A protein face built from exposed β-strands poses a particular chemical problem: a binder must cover its nonpolar side chains while accommodating the charges and backbone groups around them. The target here, a bacterial cupin domain protein, presented such a face, bordered by loops.

Target sequence: MIAAPLVAVHHVEDYAGGIQLKELDLEEAGERVTPFKASIITVPPGITTPVDQHDVRECWVVISGRGELTSEGVSTPLEPGSVTYFASQRSHQVRNTGTDELKFFSAWWSVNG

The starting design was a helical minibinder of 93 residues: DNDDDDLTNEEFIELMRDMIPIFKVIFGLMLAEFADQLSPEELRNFGEELDGIIKDMKEFIEDGRVDPEIFEEVQERFQQLFSQMFRAVEENQ

Predicted structure:
């Protein structure tokens, strides 16, 4: 029994290839209690995500599985506990290189000047 | 070579500043999610390590000098912390 789930899931979005994004409910009484939004993302074995690139900054923490992250032409292996940080407009794409689901936390936020 | 492609000192500082609130909240959420699968000692140790990382990050930011090696060290410390937590959770199942 999960005594305290990670947080309630607000939305579940399904993408091509079986990629799934579960956006977390980080609001309390209608107000956001964090300066960022976050999701749990799952990528099935052998699947490669589309290349993503955006103004928001983004951070990943790998929960389970294995992958290969490609960002700005550099590839890095991912495993549980891997942490990665993407500044604004840095491209990123991950391939699940394992035989199990690749699952990671994604947090993203806007830069305010 | 690394020097030409390194982020500016200001860019590293901004990135490190952004990481503090994000990792504090994400790690807290993960500890709460897995609290039933971790011992009180494990919870305390992980929290203390997070606090140490955050303290060092704040000092680097205050000094105004963050180079690629310092940023990489901070990232590696978070990776070690999260990896240790997930390993403990898996072992306790």

All structures were modelled, and every effect on binding is a prediction drawn from them, not a measurement.

Initially, binder helix 1 ran from target R57 and W109 across F36 and F105, while helix 3 lay against target I63 and the stretch from P80 to Y85. Each design was made from, and compared with, the best one so far, called the baseline.

Carrying E14→D + D18→S, the binder formed a weaker predicted interaction than the baseline. In helix 1, E14 and D18 had both made salt bridges with target R57, and D18 had also rested on target W109. Shortening one acid and removing the other may have disrupted this pairing, although the design could not be placed reliably on the target.

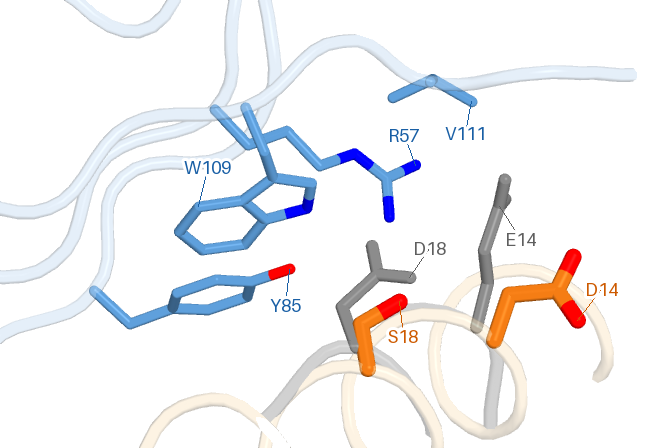
E14→D + D18→S laid onto the earlier pose near target R57 and W109, with old side chains gray, new ones orange and target residues blue. Only one of the repeated predictions is pictured each time, with dashes for its possible hydrogen bonds; the text goes by what most predictions agree on, which may be fewer bonds.

Applied to this binder, E33→M + F86→L was predicted to be detrimental to binding. E33 in helix 1 had only grazed target I2, whereas F86 in helix 3 had lain against target I63. Leucine may have filled that space less well, but no dependable structure emerged to distinguish the two effects.

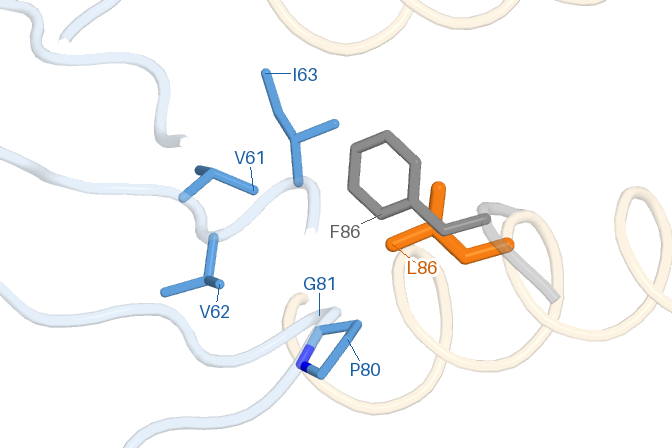
F86→L beside target I63, P80 and G81.

In the modelled complex, the I22→L + F86→V design bound less favorably than the baseline. I22 in helix 1 had met target F36 and W109. Moving its branch point could have spoiled the fit against these rings, and valine at binder position 86 might have fallen short of target I63. The new arrangement remained uncertain.

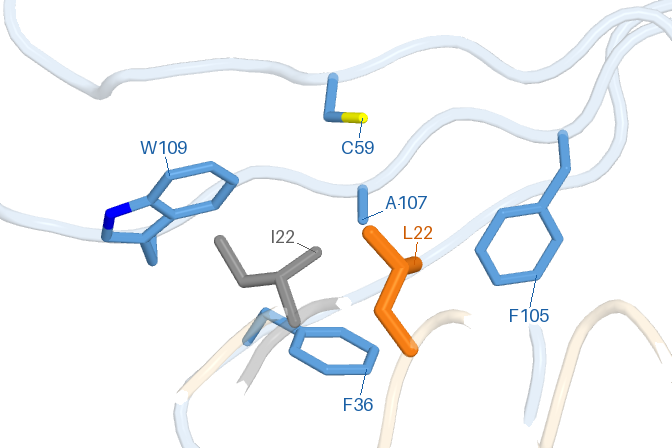
I22→L among target F36, A107 and W109.

Incorporating E14→N + D36→N was expected to reduce affinity. The binder's loop residue D36 had scarcely reached target M1, so losing the charge that paired E14 with target R57 was the likelier cause. No clear binding geometry was obtained, and the starting design remained the baseline.

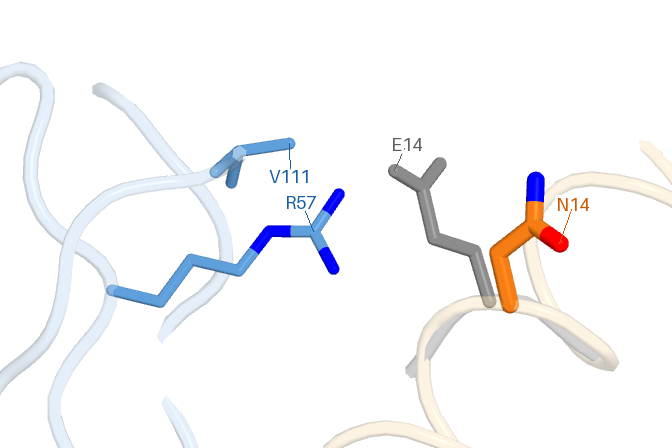
E14→N laid onto the earlier pose near target R57 and V111.

Carrying P21→A + V25→F, the binder formed a far stronger predicted interaction than the baseline. In helix 1, A21 kept the contact with target P35, while F25 met target L26 and F36 where valine had met T34 and F36. Binder M19, I26 and L29 gained contacts with target W109, V61 and F105, respectively. The salt bridges to target R57 disappeared, as did the hydrogen bond from binder Q75 to the target V83 backbone. A larger ring and a helix freed of proline plausibly improved nonpolar packing enough to outweigh those losses, though their shares could not be separated. Both replacements were carried forward.

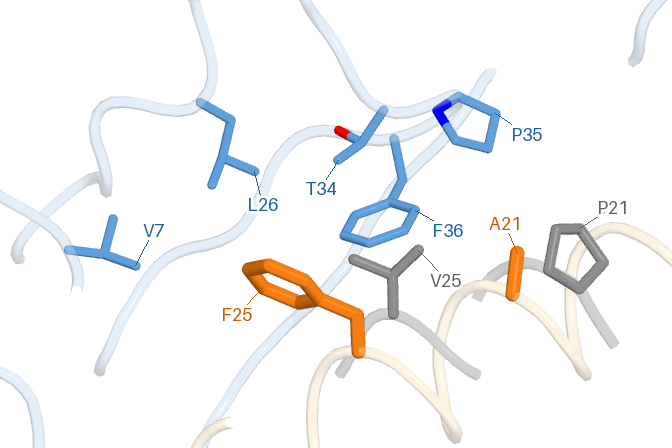
P21→A + V25→F beside target L26, T34, P35 and F36.

Applied to the new baseline, F25→L + S83→M was predicted to impair binding. L25 still touched target L26 and F36, and M83 in helix 3 lay against target E79 and G81, where serine had only brushed P80 and G81. Leucine probably covered the patch less fully than the aromatic ring, though methionine beside a carboxylate may also have been unfavorable.

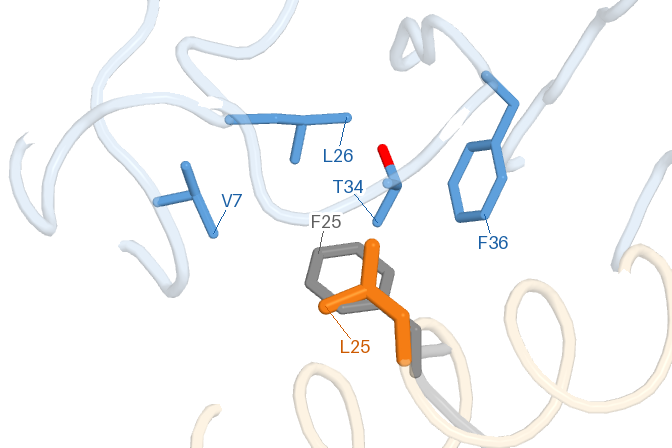
F25→L beside target V7, L26 and F36.

In the computed complex, the D3→N + F23→R design bound far less favorably than the baseline. Binder loop residue D3 had formed a salt bridge with target R90, and F23 in helix 1 had covered target C59, V61 and V83. No reliable placement was found. Burying arginine on that nonpolar surface would be costly, and neutralizing D3 may have added to the penalty.

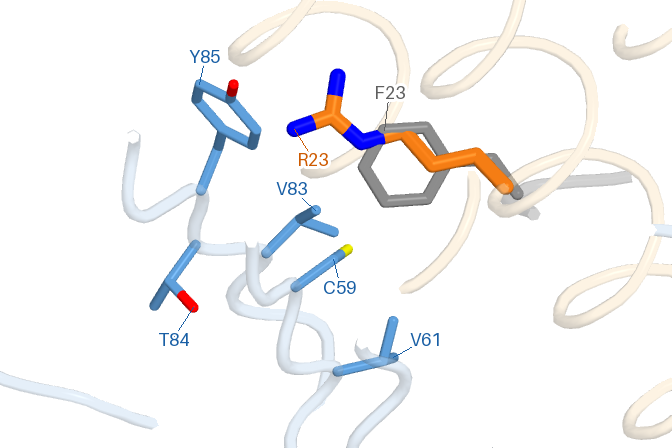
F23→R beside target C59, V61 and V83.

Incorporating L15→V + F82→L was expected to reduce affinity greatly. L15 in helix 1 had rested against target R57 and Y85, and F82 in helix 3 against target V61, G81 and V83. Shrinking both side chains plausibly loosened both helices at once, although the resulting contacts could not be established.

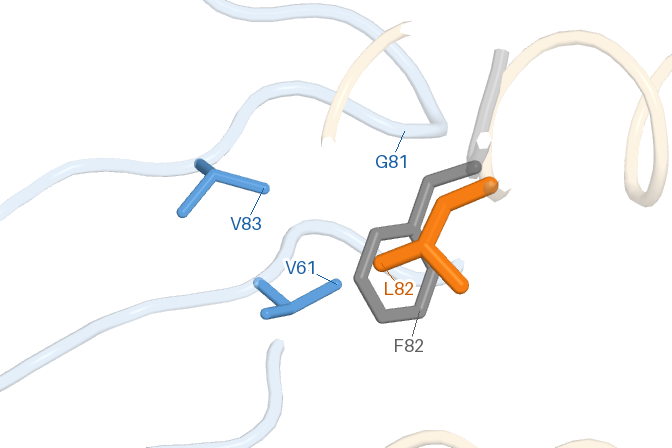
F82→L beside target V61, G81 and V83.

Carrying L15→Y + Q75→F, the binder formed a much weaker predicted interaction than the baseline. Q75 in helix 3 had skimmed target V83, T84 and Y85, so both replacements added rings near the tyrosine that binder L15 had contacted. Crowding was a possible cause, with no trustworthy structure to confirm it.

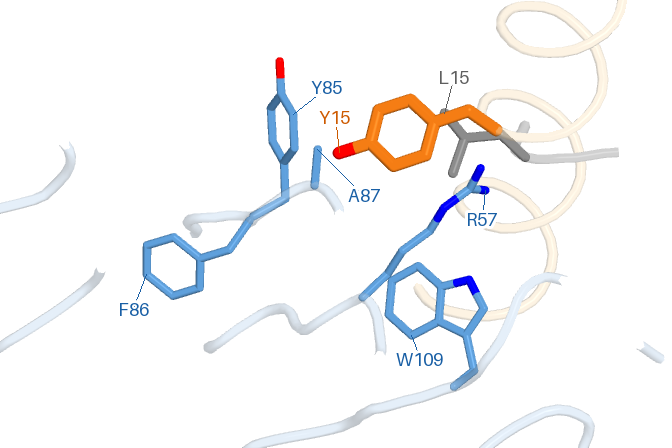
L15→Y near target R57, Y85 and W109.

Applied to this binder, D4→A + L15→K was predicted to be severely detrimental to binding. The binder's loop residue D4 had made only marginal contact with target Y85. The complex was left poorly defined, but lysine would have brought a positive charge toward target R57, in a space previously occupied by neutral leucine.

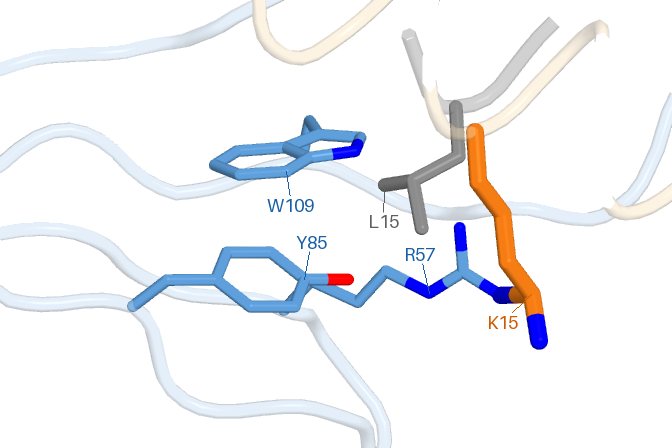
L15→K near target R57, Y85 and W109.

When modelled with the target, the L15→E + F34→W design bound far less favorably than the baseline. F34 in helix 1 had lacked a persistent target contact, and the new design had no settled orientation. Although glutamate could in principle pair with target R57, stripping water from its charge and losing leucine's packing may have cost more.

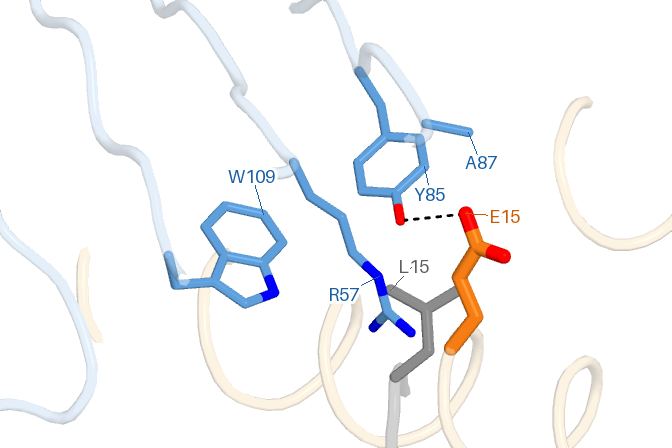
L15→E near target R57, Y85, A87 and W109.

Incorporating D3→Y + L15→W was expected to lower affinity sharply. Binder W15 lay against target Y85 and hydrogen-bonded to it, but lacked leucine's contact with target R57. Binder Y3 only brushed target Y85, forfeiting the salt bridge to R90. These losses, or tryptophan's bulk, apparently outweighed both the new bond and a restored one from binder Q75 to the target V83 backbone.

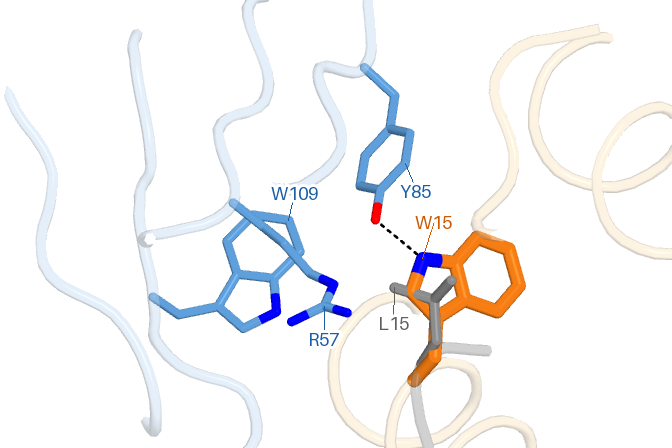
L15→W near target R57, Y85 and W109.

Carrying F25→I + E33→F, the binder formed a weaker predicted interaction than the baseline. Unlike the glutamate, F33 engaged target P5, L6, V7 and L24, and its backbone hydrogen-bonded to that of L6. However, the binder shifted: I25 met target P35 and F36 but not L26, and the contacts gained earlier by binder M19, I26 and L29 were lost. New packing at the edge seemingly failed to compensate for this rearrangement.

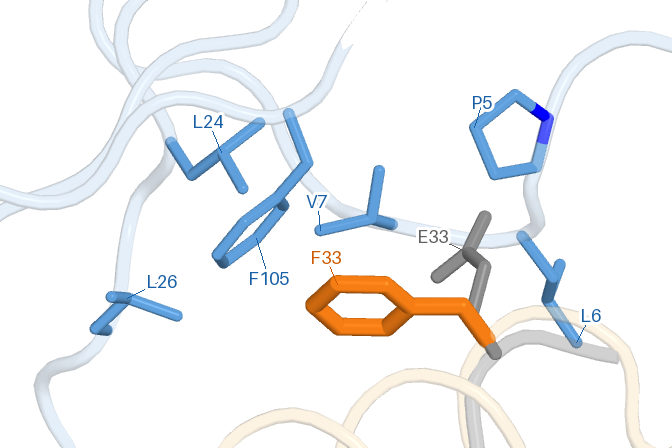
E33→F near target P5, L6, V7 and L24, with the old binder laid onto the new pose.

Applied to this binder, L29→H + F34→I was predicted to hinder binding. In helix 1, H29 retained leucine's contact with target F105 but lost V7, while binder position 34 still had no lasting partner. The more polar histidine probably suited this nonpolar patch less well, even though binder F25 now also reached target L24.

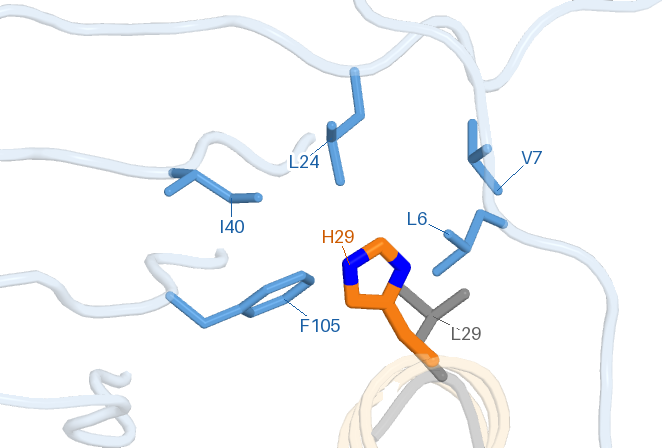
L29→H near target V7, L24 and F105.

In the modelled complex, the D5→E + S83→Q design bound more favorably than the baseline. Where serine had hardly reached the target, binder Q83 hydrogen-bonded to target E79 and rested on G81. Binder loop position 5 had no consistent contact before or after. Glutamine's long, polar side chain was therefore the likelier contributor, offering a hydrogen-bond donor that methionine had lacked, though it was not tested alone. Both replacements entered the baseline.

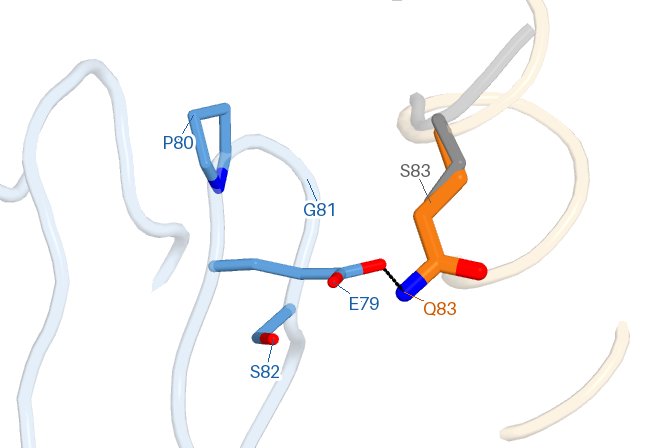
S83→Q beside target E79, P80 and G81.

Incorporating L15→F + F34→W was expected to reduce affinity. Binder F15 added target W109 to leucine's partners, R57 and Y85. Binder W34 reached target I63, and binder E33 formed a salt bridge with target K103. Meanwhile, binder D18 lost a hydrogen bond to target W109, and binder M19 and F23 lost contact with target Y85 and V61, respectively. The larger rings may have gained their contacts by unseating their neighbors in helix 1.

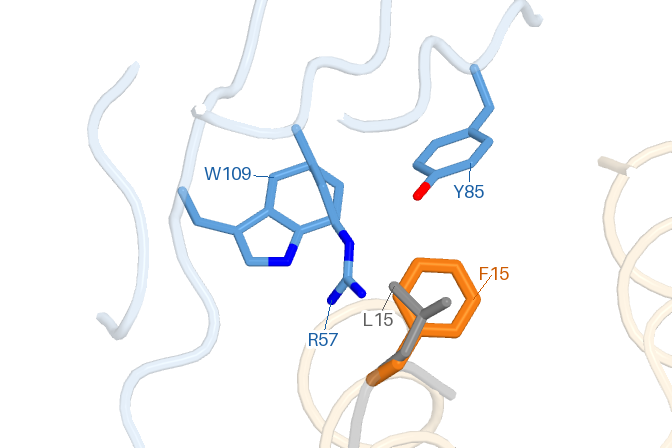
L15→F near target R57, Y85 and W109.

Carrying Q75→L + F86→M, the binder formed a stronger predicted interaction than the baseline. In helix 3, L75 settled against target Y85, which glutamine had merely grazed. M86 kept target P80 but gave up I63 and G81, and binder F34 took up contact with I63. Nonpolar packing on the tyrosine, methionine's flexibility, or both could explain the gain. The pair was carried forward.

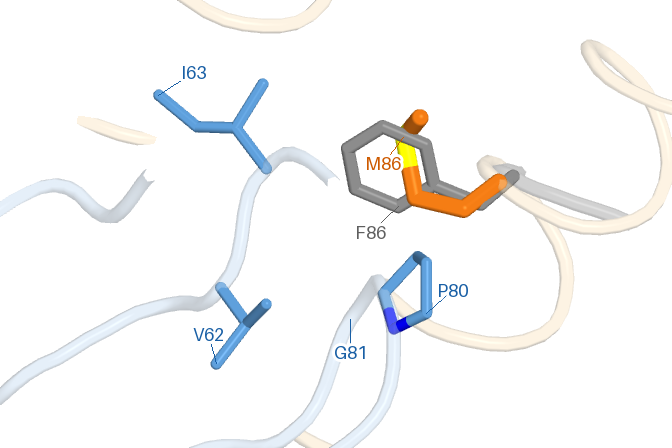
F86→M beside target I63, P80 and G81.

Applied to this baseline, D1→S + A32→Q was predicted to be roughly neutral for binding. Neither original residue had engaged the target consistently. S1 in the binder's terminal loop only brushed target S88 and Q89, and Q32 in helix 1 did the same with target I2 and A3. Such glancing contacts presumably added little, and the replacements were not kept.

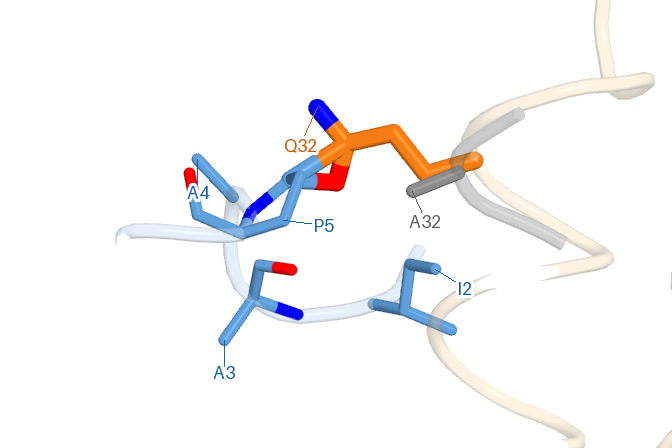
A32→Q near target I2, A3, A4 and P5.

The best design overall carried D5→E + P21→A + V25→F + Q75→L + S83→Q + F86→M. Its interface was modelled with confidence, and it was predicted to bind far better than the starting design.

Final sequence: DNDDEDLTNEEFIELMRDMIAIFKFIFGLMLAEFADQLSPEELRNFGEELDGIIKDMKEFIEDGRVDPEIFEEVLERFQQLFQQMMRAVEENQ

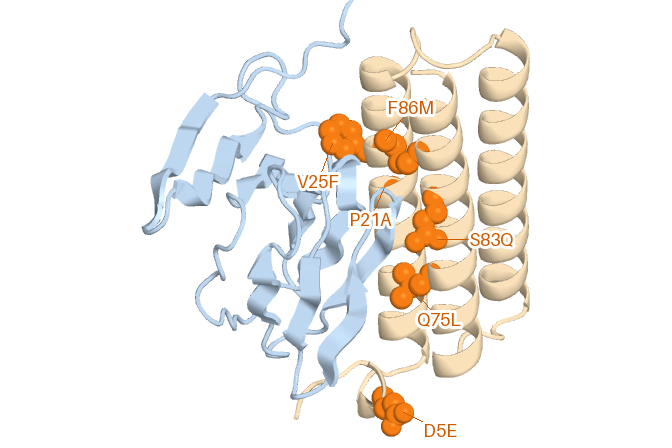
The final complex, with the target pale blue, the binder pale orange and side chains that differ from the start as orange spheres.

The predictions favored a closely fitted nonpolar face on binder helix 1: alanine at position 21 beside target P35, phenylalanine at 25 against target L26 and F36, and I22, F23, I26, L29 and M30 spread over target W109, V83, V61 and F105. At binder position 15, leucine was preferred against target R57, Y85 and W109. Every design with a smaller, charged or aromatic residue there fared worse, although each included a second replacement.

On helix 3, they favored leucine at 75 against target Y85, phenylalanine at 82 over target V61 and V83, and methionine at 86 beside target P80. Polar side chains suited the rim, where binder Q79 hydrogen-bonded to the target V83 backbone and binder Q83 and R87 engaged target E79. Salt bridges to target R57 appeared dispensable once packing improved. The predictions argued against introducing charge into the nonpolar face, shrinking its central side chains, or adding bulk that displaced existing contacts.